Nanobody substitutions against an EexN family lipoprotein

The target is an EexN family lipoprotein from Enterobacterales, or possibly one domain of it, with this sequence: MKKSIYLISAVVLAISITACKEQKSEAWYKDHPTETYNTYSDCLKSGESSDNCEFSYRAAKMFARSDNPEISNKFTELFNKKDEIRKQLTN

The binder is a nanobody (VHH) that starts from this sequence: QVQLQESGGGSVQAGGSLRLSCVASGSISSFKLLDWYRQAPGKQRELVAGIDRGGDTVYGDFVKGRFTISRDNAKNTVYLQMDSLKPEDTAVYYCAALLDLRPGRYERYWGHGTQVTVSS

Backbone model:
Amino acid sequence: MKKSIYLISAVVLAISITACKEQKSEAWYKDHPTETYNTYSDCLKSGESSDNCEFSYRAAKMFARSDNPEISNKFTELFNKKDEIRKQLTN
Amino acid sequence: QVQLQESGGGSVQAGGSLRLSCVASGSISSFKLLDWYRQAPGKQRELVAGIDRGGDTVYGDFVKGRFTISRDNAKNTVYLQMDSLKPEDTAVYYCAALLDLRPGRYERYWGHGTQVTVSS
Repeated sequence: MKKSIYLISAVVLAISITACKEQKSEAWYKDHPTETYNTYSDCLKSGESSDNCEFSYRAAKMFARSDNPEISNKFTELFNKKDEIRKQLTN
Repeated sequence: QVQLQESGGGSVQAGGSLRLSCVASGSISSFKLLDWYRQAPGKQRELVAGIDRGGDTVYGDFVKGRFTISRDNAKNTVYLQMDSLKPEDTAVYYCAALLDLRPGRYERYWGHGTQVTVSS
């Protein structure tokens, strides 16, 4: 009985580990502009609502304010696309 | 050209509060971003808070809920409410605005800054 309970618990933990997607922190995204752009761009297209989407969104807001105009312009354009999608949904 | 004028700076004891104002010469409803930055002597300028055209906000990590950005389009003004001030908040605070002239072309305008000094 105790042995069976441990085996069931081990299987549940293993399934949970193998089913979990790798999650990045907001701090990680703030150091990785390319991955932030790709992640958040995919979130906008899919409509996904996940921690990676929220954290990449928060980092993207910081990158839109970057001193590097190549980065800041790229993210500003991404937010223009977000605004267009939102307008279409509210019409 | 856009002109930005900060006010509300001054000296305050640690734990105190200040409210900064930034008045724009044009309608602030046309700016894509309205931000507050700060720069202490010998340090790089850093983002304090930002607000976009739709009202979404961002804060620097050091803010930790102590500051609040807001805007009043009728008064053409953006505000920074600063509470629980610490000596490390001592800096010149700058208002900045981003105008999107056309896709791919953005201009950033800066105010002259207002000094905030927090005594221990």

Numbering runs sequentially along each chain and follows no antibody scheme. The site on the target is mostly helical, taking in K30 and much of the stretch from Y57 to K87. It is rich in charged side chains, including basic K61, R65 and R86 and acidic E77 and D83. All structures and binding outcomes here are computed predictions, and none comes from an assay.

The first mutant changes L to F at position 98 and D to G at position 100, both in the binder's CDR3. L98 only grazes target T76, and D100 only grazes target N80. This mutant is predicted to bind more weakly than the starting design. F98 packs against T76, but G100 has no lasting contact, and binder Y106 loses its hydrogen bond to target E77. Either the larger ring or the flexible glycine may unsettle the loop.

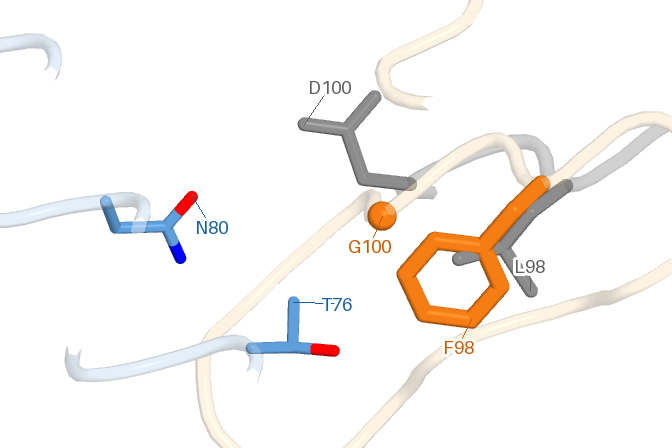
L to F at position 98 and D to G at position 100 beside target T76 and N80, with old side chains gray, new ones orange and target residues blue. The close-ups each come from a single predicted structure, whose polar contacts are dashed; a bond that most other predictions lack is treated as absent in the text.

In CDR2, I to A at position 51 shortens a side chain that just brushes target R65. By the model's reckoning, the mutant binds as well as the starting design. Alanine keeps the same marginal contact, so the extra bulk of isoleucine seems to add little at the interface. The substitution is not carried forward.

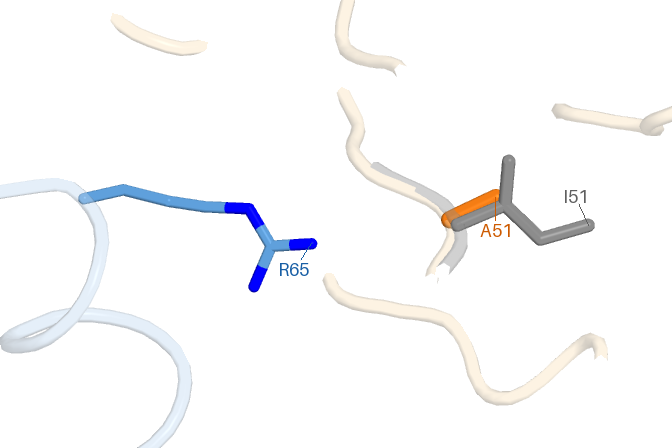
I to A at position 51, with target R65.

The next mutant pairs D to Y at position 35 in CDR1 with P to D at position 103 in CDR3. D35 lies against target R65 and forms a salt bridge with it, while P103 hardly reaches target E77. Prediction places the pair far below the starting design. No reliable bound arrangement emerges, so the new contacts are unknown. Tyrosine may crowd R65, or the new aspartate may repel E77 and reshape the loop.

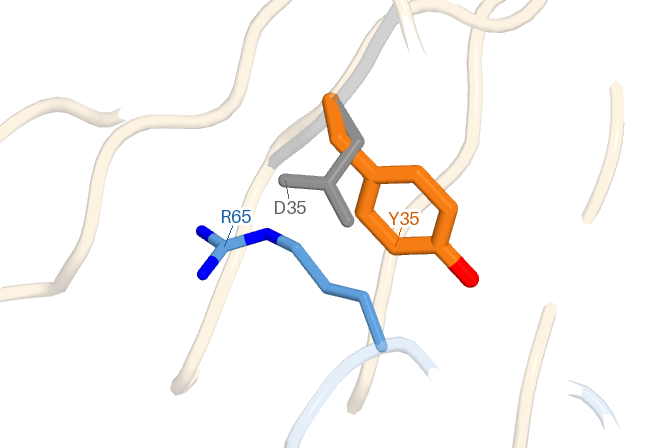
D to Y at position 35, laid onto the earlier design's pose, with target R65.

Another mutant combines D to G at position 56 in CDR2 with L to G at position 98. D56 has a hydrogen bond to target Y57 and a salt bridge to target K61, and L98 skims target T76. Binding is expected to be much weaker than for the starting design. The model cannot place this mutant with confidence. Losing the aspartate's polar contacts is a plausible cause, although the glycines could also loosen both loops.

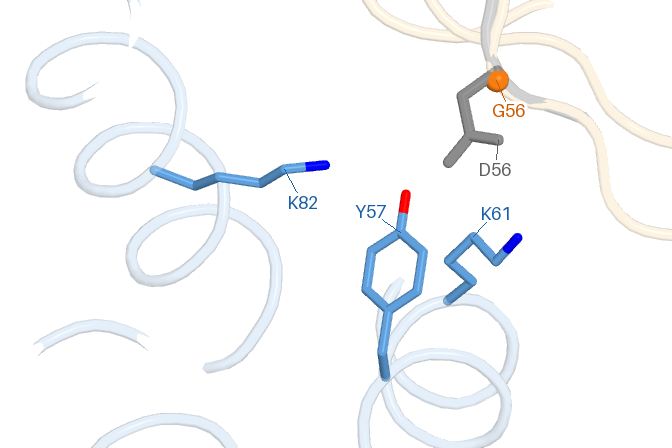
D to G at position 56, laid onto the earlier design's pose, with target Y57, K61 and K82.

In CDR1, L to G at position 33 removes a side chain that rests on target R65. The model reckons this mutant as good a binder as the starting design. Glycine makes no consistent contact, which suggests that the leucine's packing is worth little. The starting design remains the best so far.

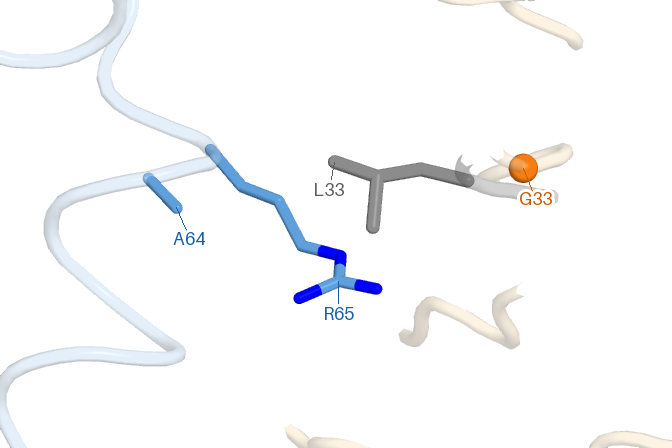
L to G at position 33, with target A64 and R65.

G to Y at position 54 puts a ring in CDR2, where glycine has no regular contact with the target. The calculation ranks this mutant above the starting design. Y54 packs against target D83 and R86, and binder D56 trades its salt bridge to target K61 for bridges to target K82 and R86. The broad ring probably helps by covering helix surface that glycine cannot reach. This becomes the best design so far.

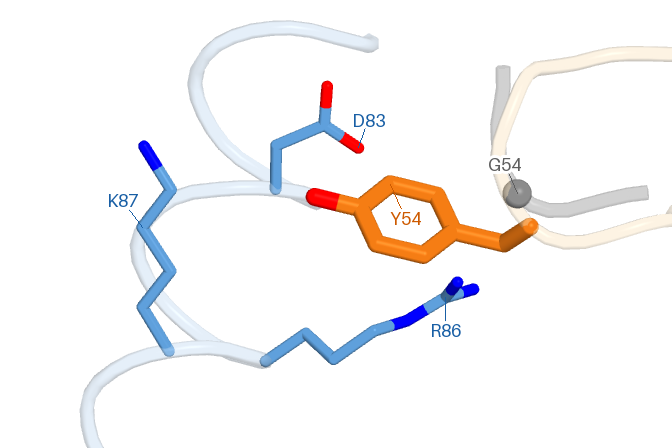
G to Y at position 54, with target D83, R86 and K87.

With Y54 in place, R to Y at position 108 alters a CDR3 residue that lightly touches target A64 and R65. The mutant is predicted to show weaker binding than the best design so far. Tyrosine makes the same faint contacts, so these do not explain the drop.

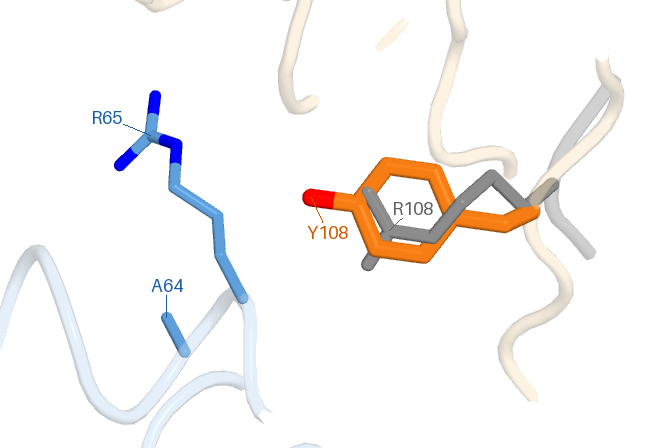
R to Y at position 108, with target A64 and R65.

Y to F at position 106 removes a hydroxyl from CDR3. The tyrosine lies on target N73, T76 and E77 and forms hydrogen bonds to target E77 and N80. As modelled, the mutant is as good a binder as the best design so far. Phenylalanine keeps the packing without the hydrogen bonds, so the ring appears to be the part that matters. The design retains Y106.

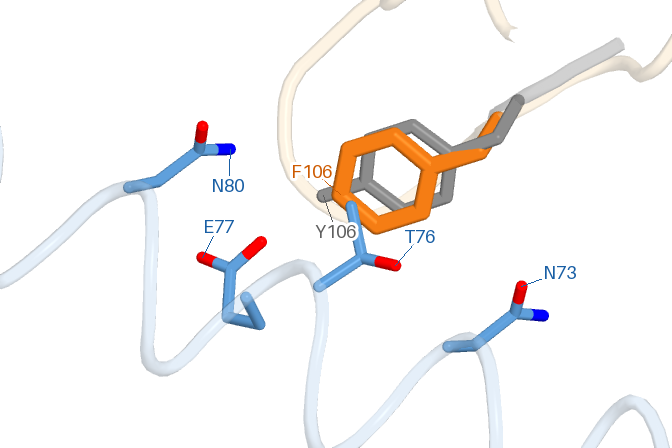
Y to F at position 106, with target N73, T76, E77 and N80.

L to D at position 98 introduces a charge where leucine grazes target T76. Computation places the mutant below the best design so far. Aspartate finds no steady partner on the target, and a short, charged side chain may be a poor replacement for leucine in supporting CDR3.

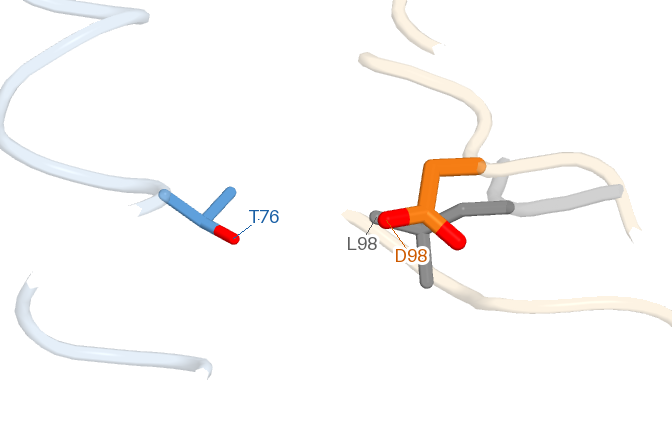
L to D at position 98, with target T76.

The next mutant joins L to E at position 98 with Y to F at position 106. These replace the leucine near target T76 and the tyrosine bonded to target E77 and N80. Predicted binding is weaker than for the best design so far. E98 gains a hydrogen bond to T76, while F106 now packs on target S72 and N73, away from T76 and E77. Since F106 alone is neutral, the glutamate is the likely cause, perhaps by displacing the ring.

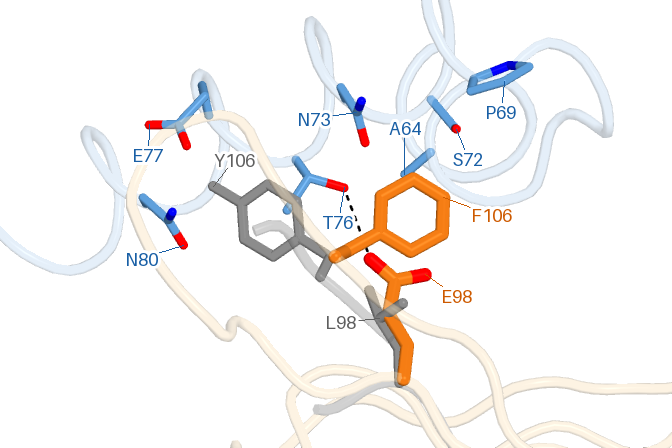
Y to F at position 106 and L to E at position 98, with target A64, P69, S72, N73, T76, E77 and N80.

D to N at position 35 comes together with Y to W at position 54. D35 has its salt bridge to target R65, and Y54 rests on target D83 and R86. By the model's estimate, this is a stronger binder than the best design so far. N35 still packs on R65 and now holds it by a hydrogen bond. W54 adds a hydrogen bond to D83 and extends the packing to target K87.

Elsewhere, binder L33 reaches target A64, binder R45 forms a salt bridge with target D67, and binder R108 bonds to target S72, while binder D56 loses its bond to target Y57. The whole interface may seat more snugly, but this mutant alone cannot show which substitution is responsible. Both are carried forward.

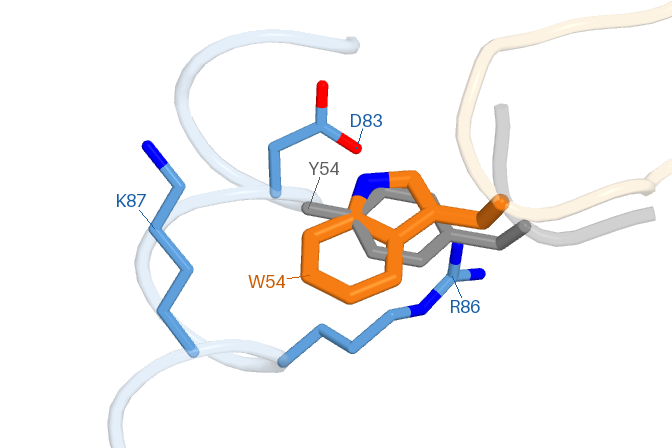
Y to W at position 54, with target D83, R86 and K87.

W to Y at position 54 keeps N35 but replaces the indole that lies across target D83, R86 and K87. The prediction puts this mutant level with the best design so far. Tyrosine gives up K87 and the hydrogen bond to D83, and binder D56 swings from target K82 and R86 back to target Y57 and K61. Either ring seems adequate, which points to N35 as the main source of the previous gain. W54 stays.

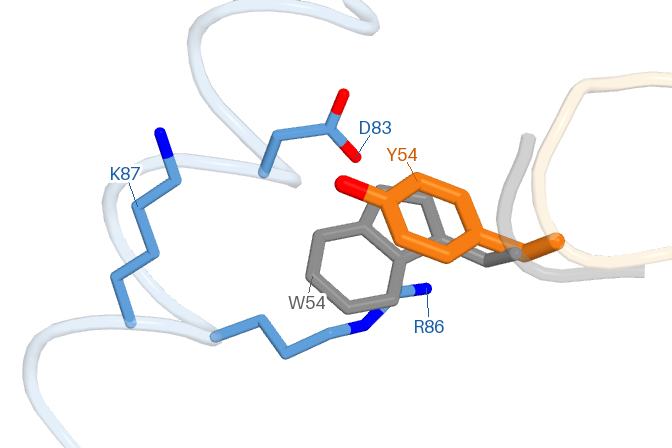
W to Y at position 54, with target D83, R86 and K87.

L to F at position 33 enlarges the CDR1 side chain that now sits on target A64 and R65. The mutant is expected to bind more strongly than the best design so far. Phenylalanine keeps those contacts and also reaches target T76. Spanning that gap may be what counts, since leucine falls short of it and did no better than glycine earlier. F33 is carried forward.

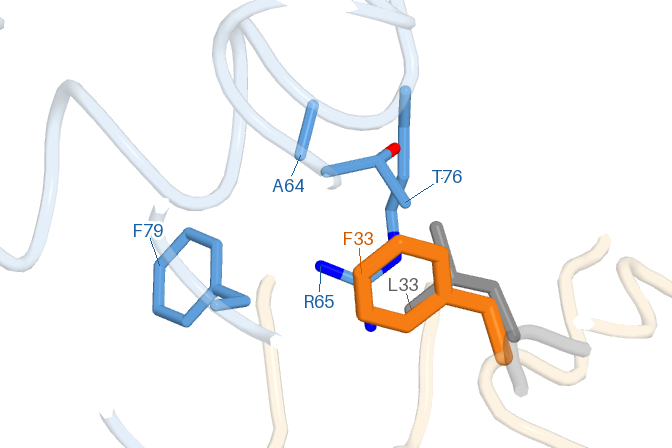
L to F at position 33, with target A64, R65, T76 and F79.

In CDR2, G to M at position 50 is paired with R to G at position 53. G50 has only a glancing contact with target R65, as does R53 with target D83. The model judges this a far weaker binder than the best design so far and gives it no trustworthy pose. Methionine may not fit beside R65, or the arginine's charge may be needed near D83. The effects cannot be separated.

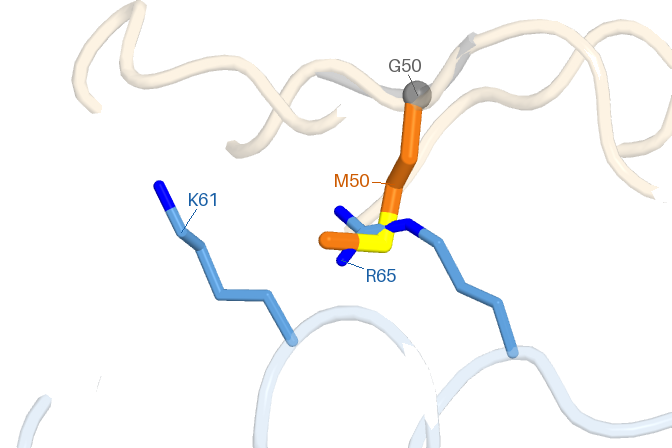
G to M at position 50, laid onto the earlier design's pose, with target K61 and R65.

D to N at position 52 neutralizes a CDR2 residue that scarcely meets target R65. The computed ranking puts the mutant far below the best design so far, with no dependable bound structure. So slight a contact does not explain the loss. The negative charge may complement target R65 and R86 from a distance, or help hold the loop's shape.

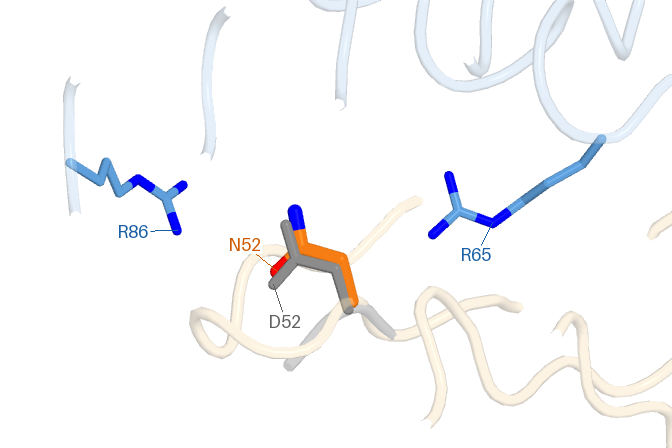
D to N at position 52, laid onto the earlier design's pose, with target R65 and R86.

D to R at position 56 reverses the charge of a residue that forms a salt bridge with target R86. This mutant is expected to bind far more weakly than the best design so far. Its placement on the target is uncertain. Arginine would face target K61, K82 and R86, each a partner of the aspartate in some design, so repulsion is a likely reason.

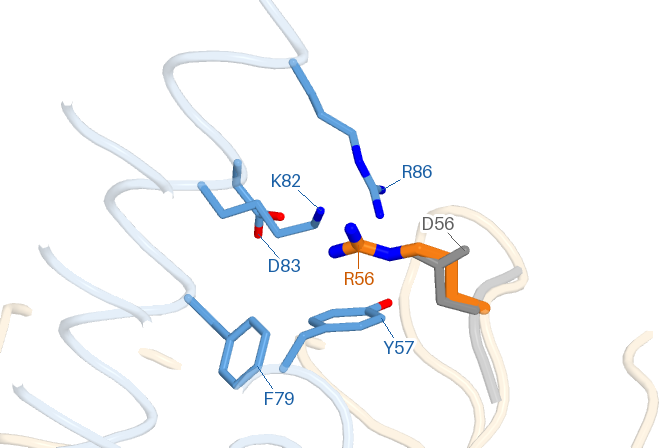
D to R at position 56, laid onto the earlier design's pose, with target Y57, F79, K82, D83 and R86.

K to S at position 32 shortens a CDR1 side chain. The lysine packs on target T76 and F79, with a hydrogen bond to target N80 and a salt bridge to target D83. By the model's reckoning, the mutant is a much weaker binder than the best design so far. Serine holds no steady contact, and new packing of binder L98 on T76 does not compensate. Both the reach and the charge of lysine probably matter.

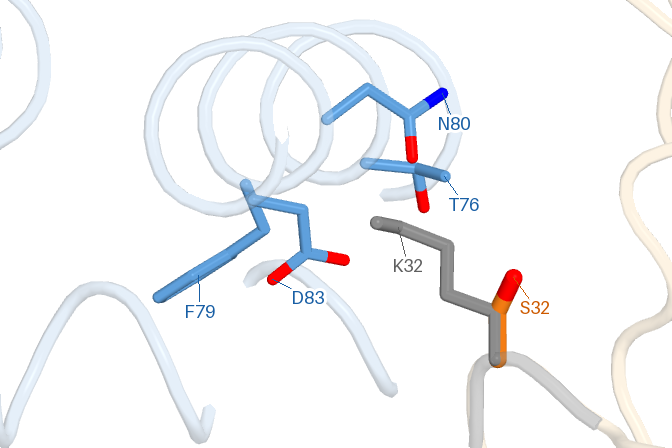
K to S at position 32, with target T76, F79, N80 and D83.

Another mutant combines F to L at position 33 with W to N at position 54. F33 spans target A64, R65 and T76, while W54 bonds to target D83 and covers target R86 and K87. Modelling places the pair far below the best design so far. L33 packs only on R65, N54 merely brushes D83, and binder D56 shifts its salt bridge from R86 to target K61. Lost aromatic packing is the likely cause, though each ring's share is unknown.

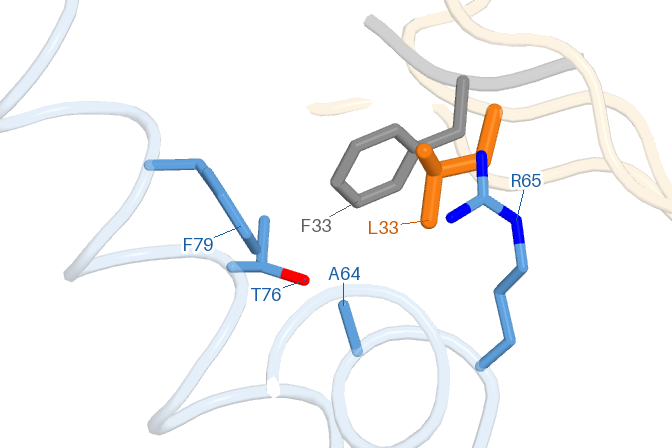
F to L at position 33, with target A64, R65, T76 and F79.

The best design overall carries L to F at position 33, D to N at position 35 and G to W at position 54. It has a confidently modelled interface and is predicted to bind far better than the starting design. Its sequence is: QVQLQESGGGSVQAGGSLRLSCVASGSISSFKFLNWYRQAPGKQRELVAGIDRWGDTVYGDFVKGRFTISRDNAKNTVYLQMDSLKPEDTAVYYCAALLDLRPGRYERYWGHGTQVTVSS

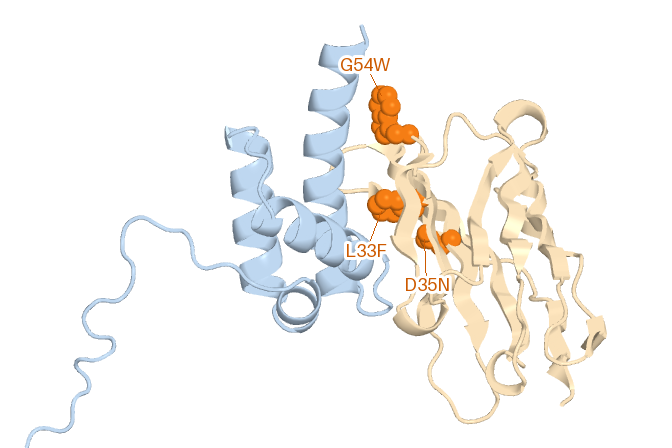
The whole final complex, with the target pale blue, the binder pale orange and the side chains that differ from the start as orange spheres.

Against this target, the predictions favor aromatic packing framed by well-placed charges. In CDR1 they favor a long, positive K32 reaching target N80 and D83, a ring at 33 linking target A64 and R65 to T76, and apparently a neutral amide at 35 against target R65. In CDR2 they favor tryptophan or tyrosine at 54 over target R86, with aspartates at 52 and 56. In CDR3 they favor a ring at 106 on target T76 and E77, with or without its hydroxyl. Binder L47 and V58 also pack around target M62 and R65, and binder R45 and D61 pair with target D67 and K30 respectively, though no mutant tests these positions.

The predictions argue against shortening binder K32 to serine, neutralizing D52, making position 56 positive, putting an acid at 98 or replacing R108 with tyrosine. Bulky residues at 35 or 50 and new glycines at 53, 56, 98 or 100 are also suspect, although each appears only alongside another substitution. Binder D52, L98 and R108 show that a residue with little direct contact can still matter to predicted binding.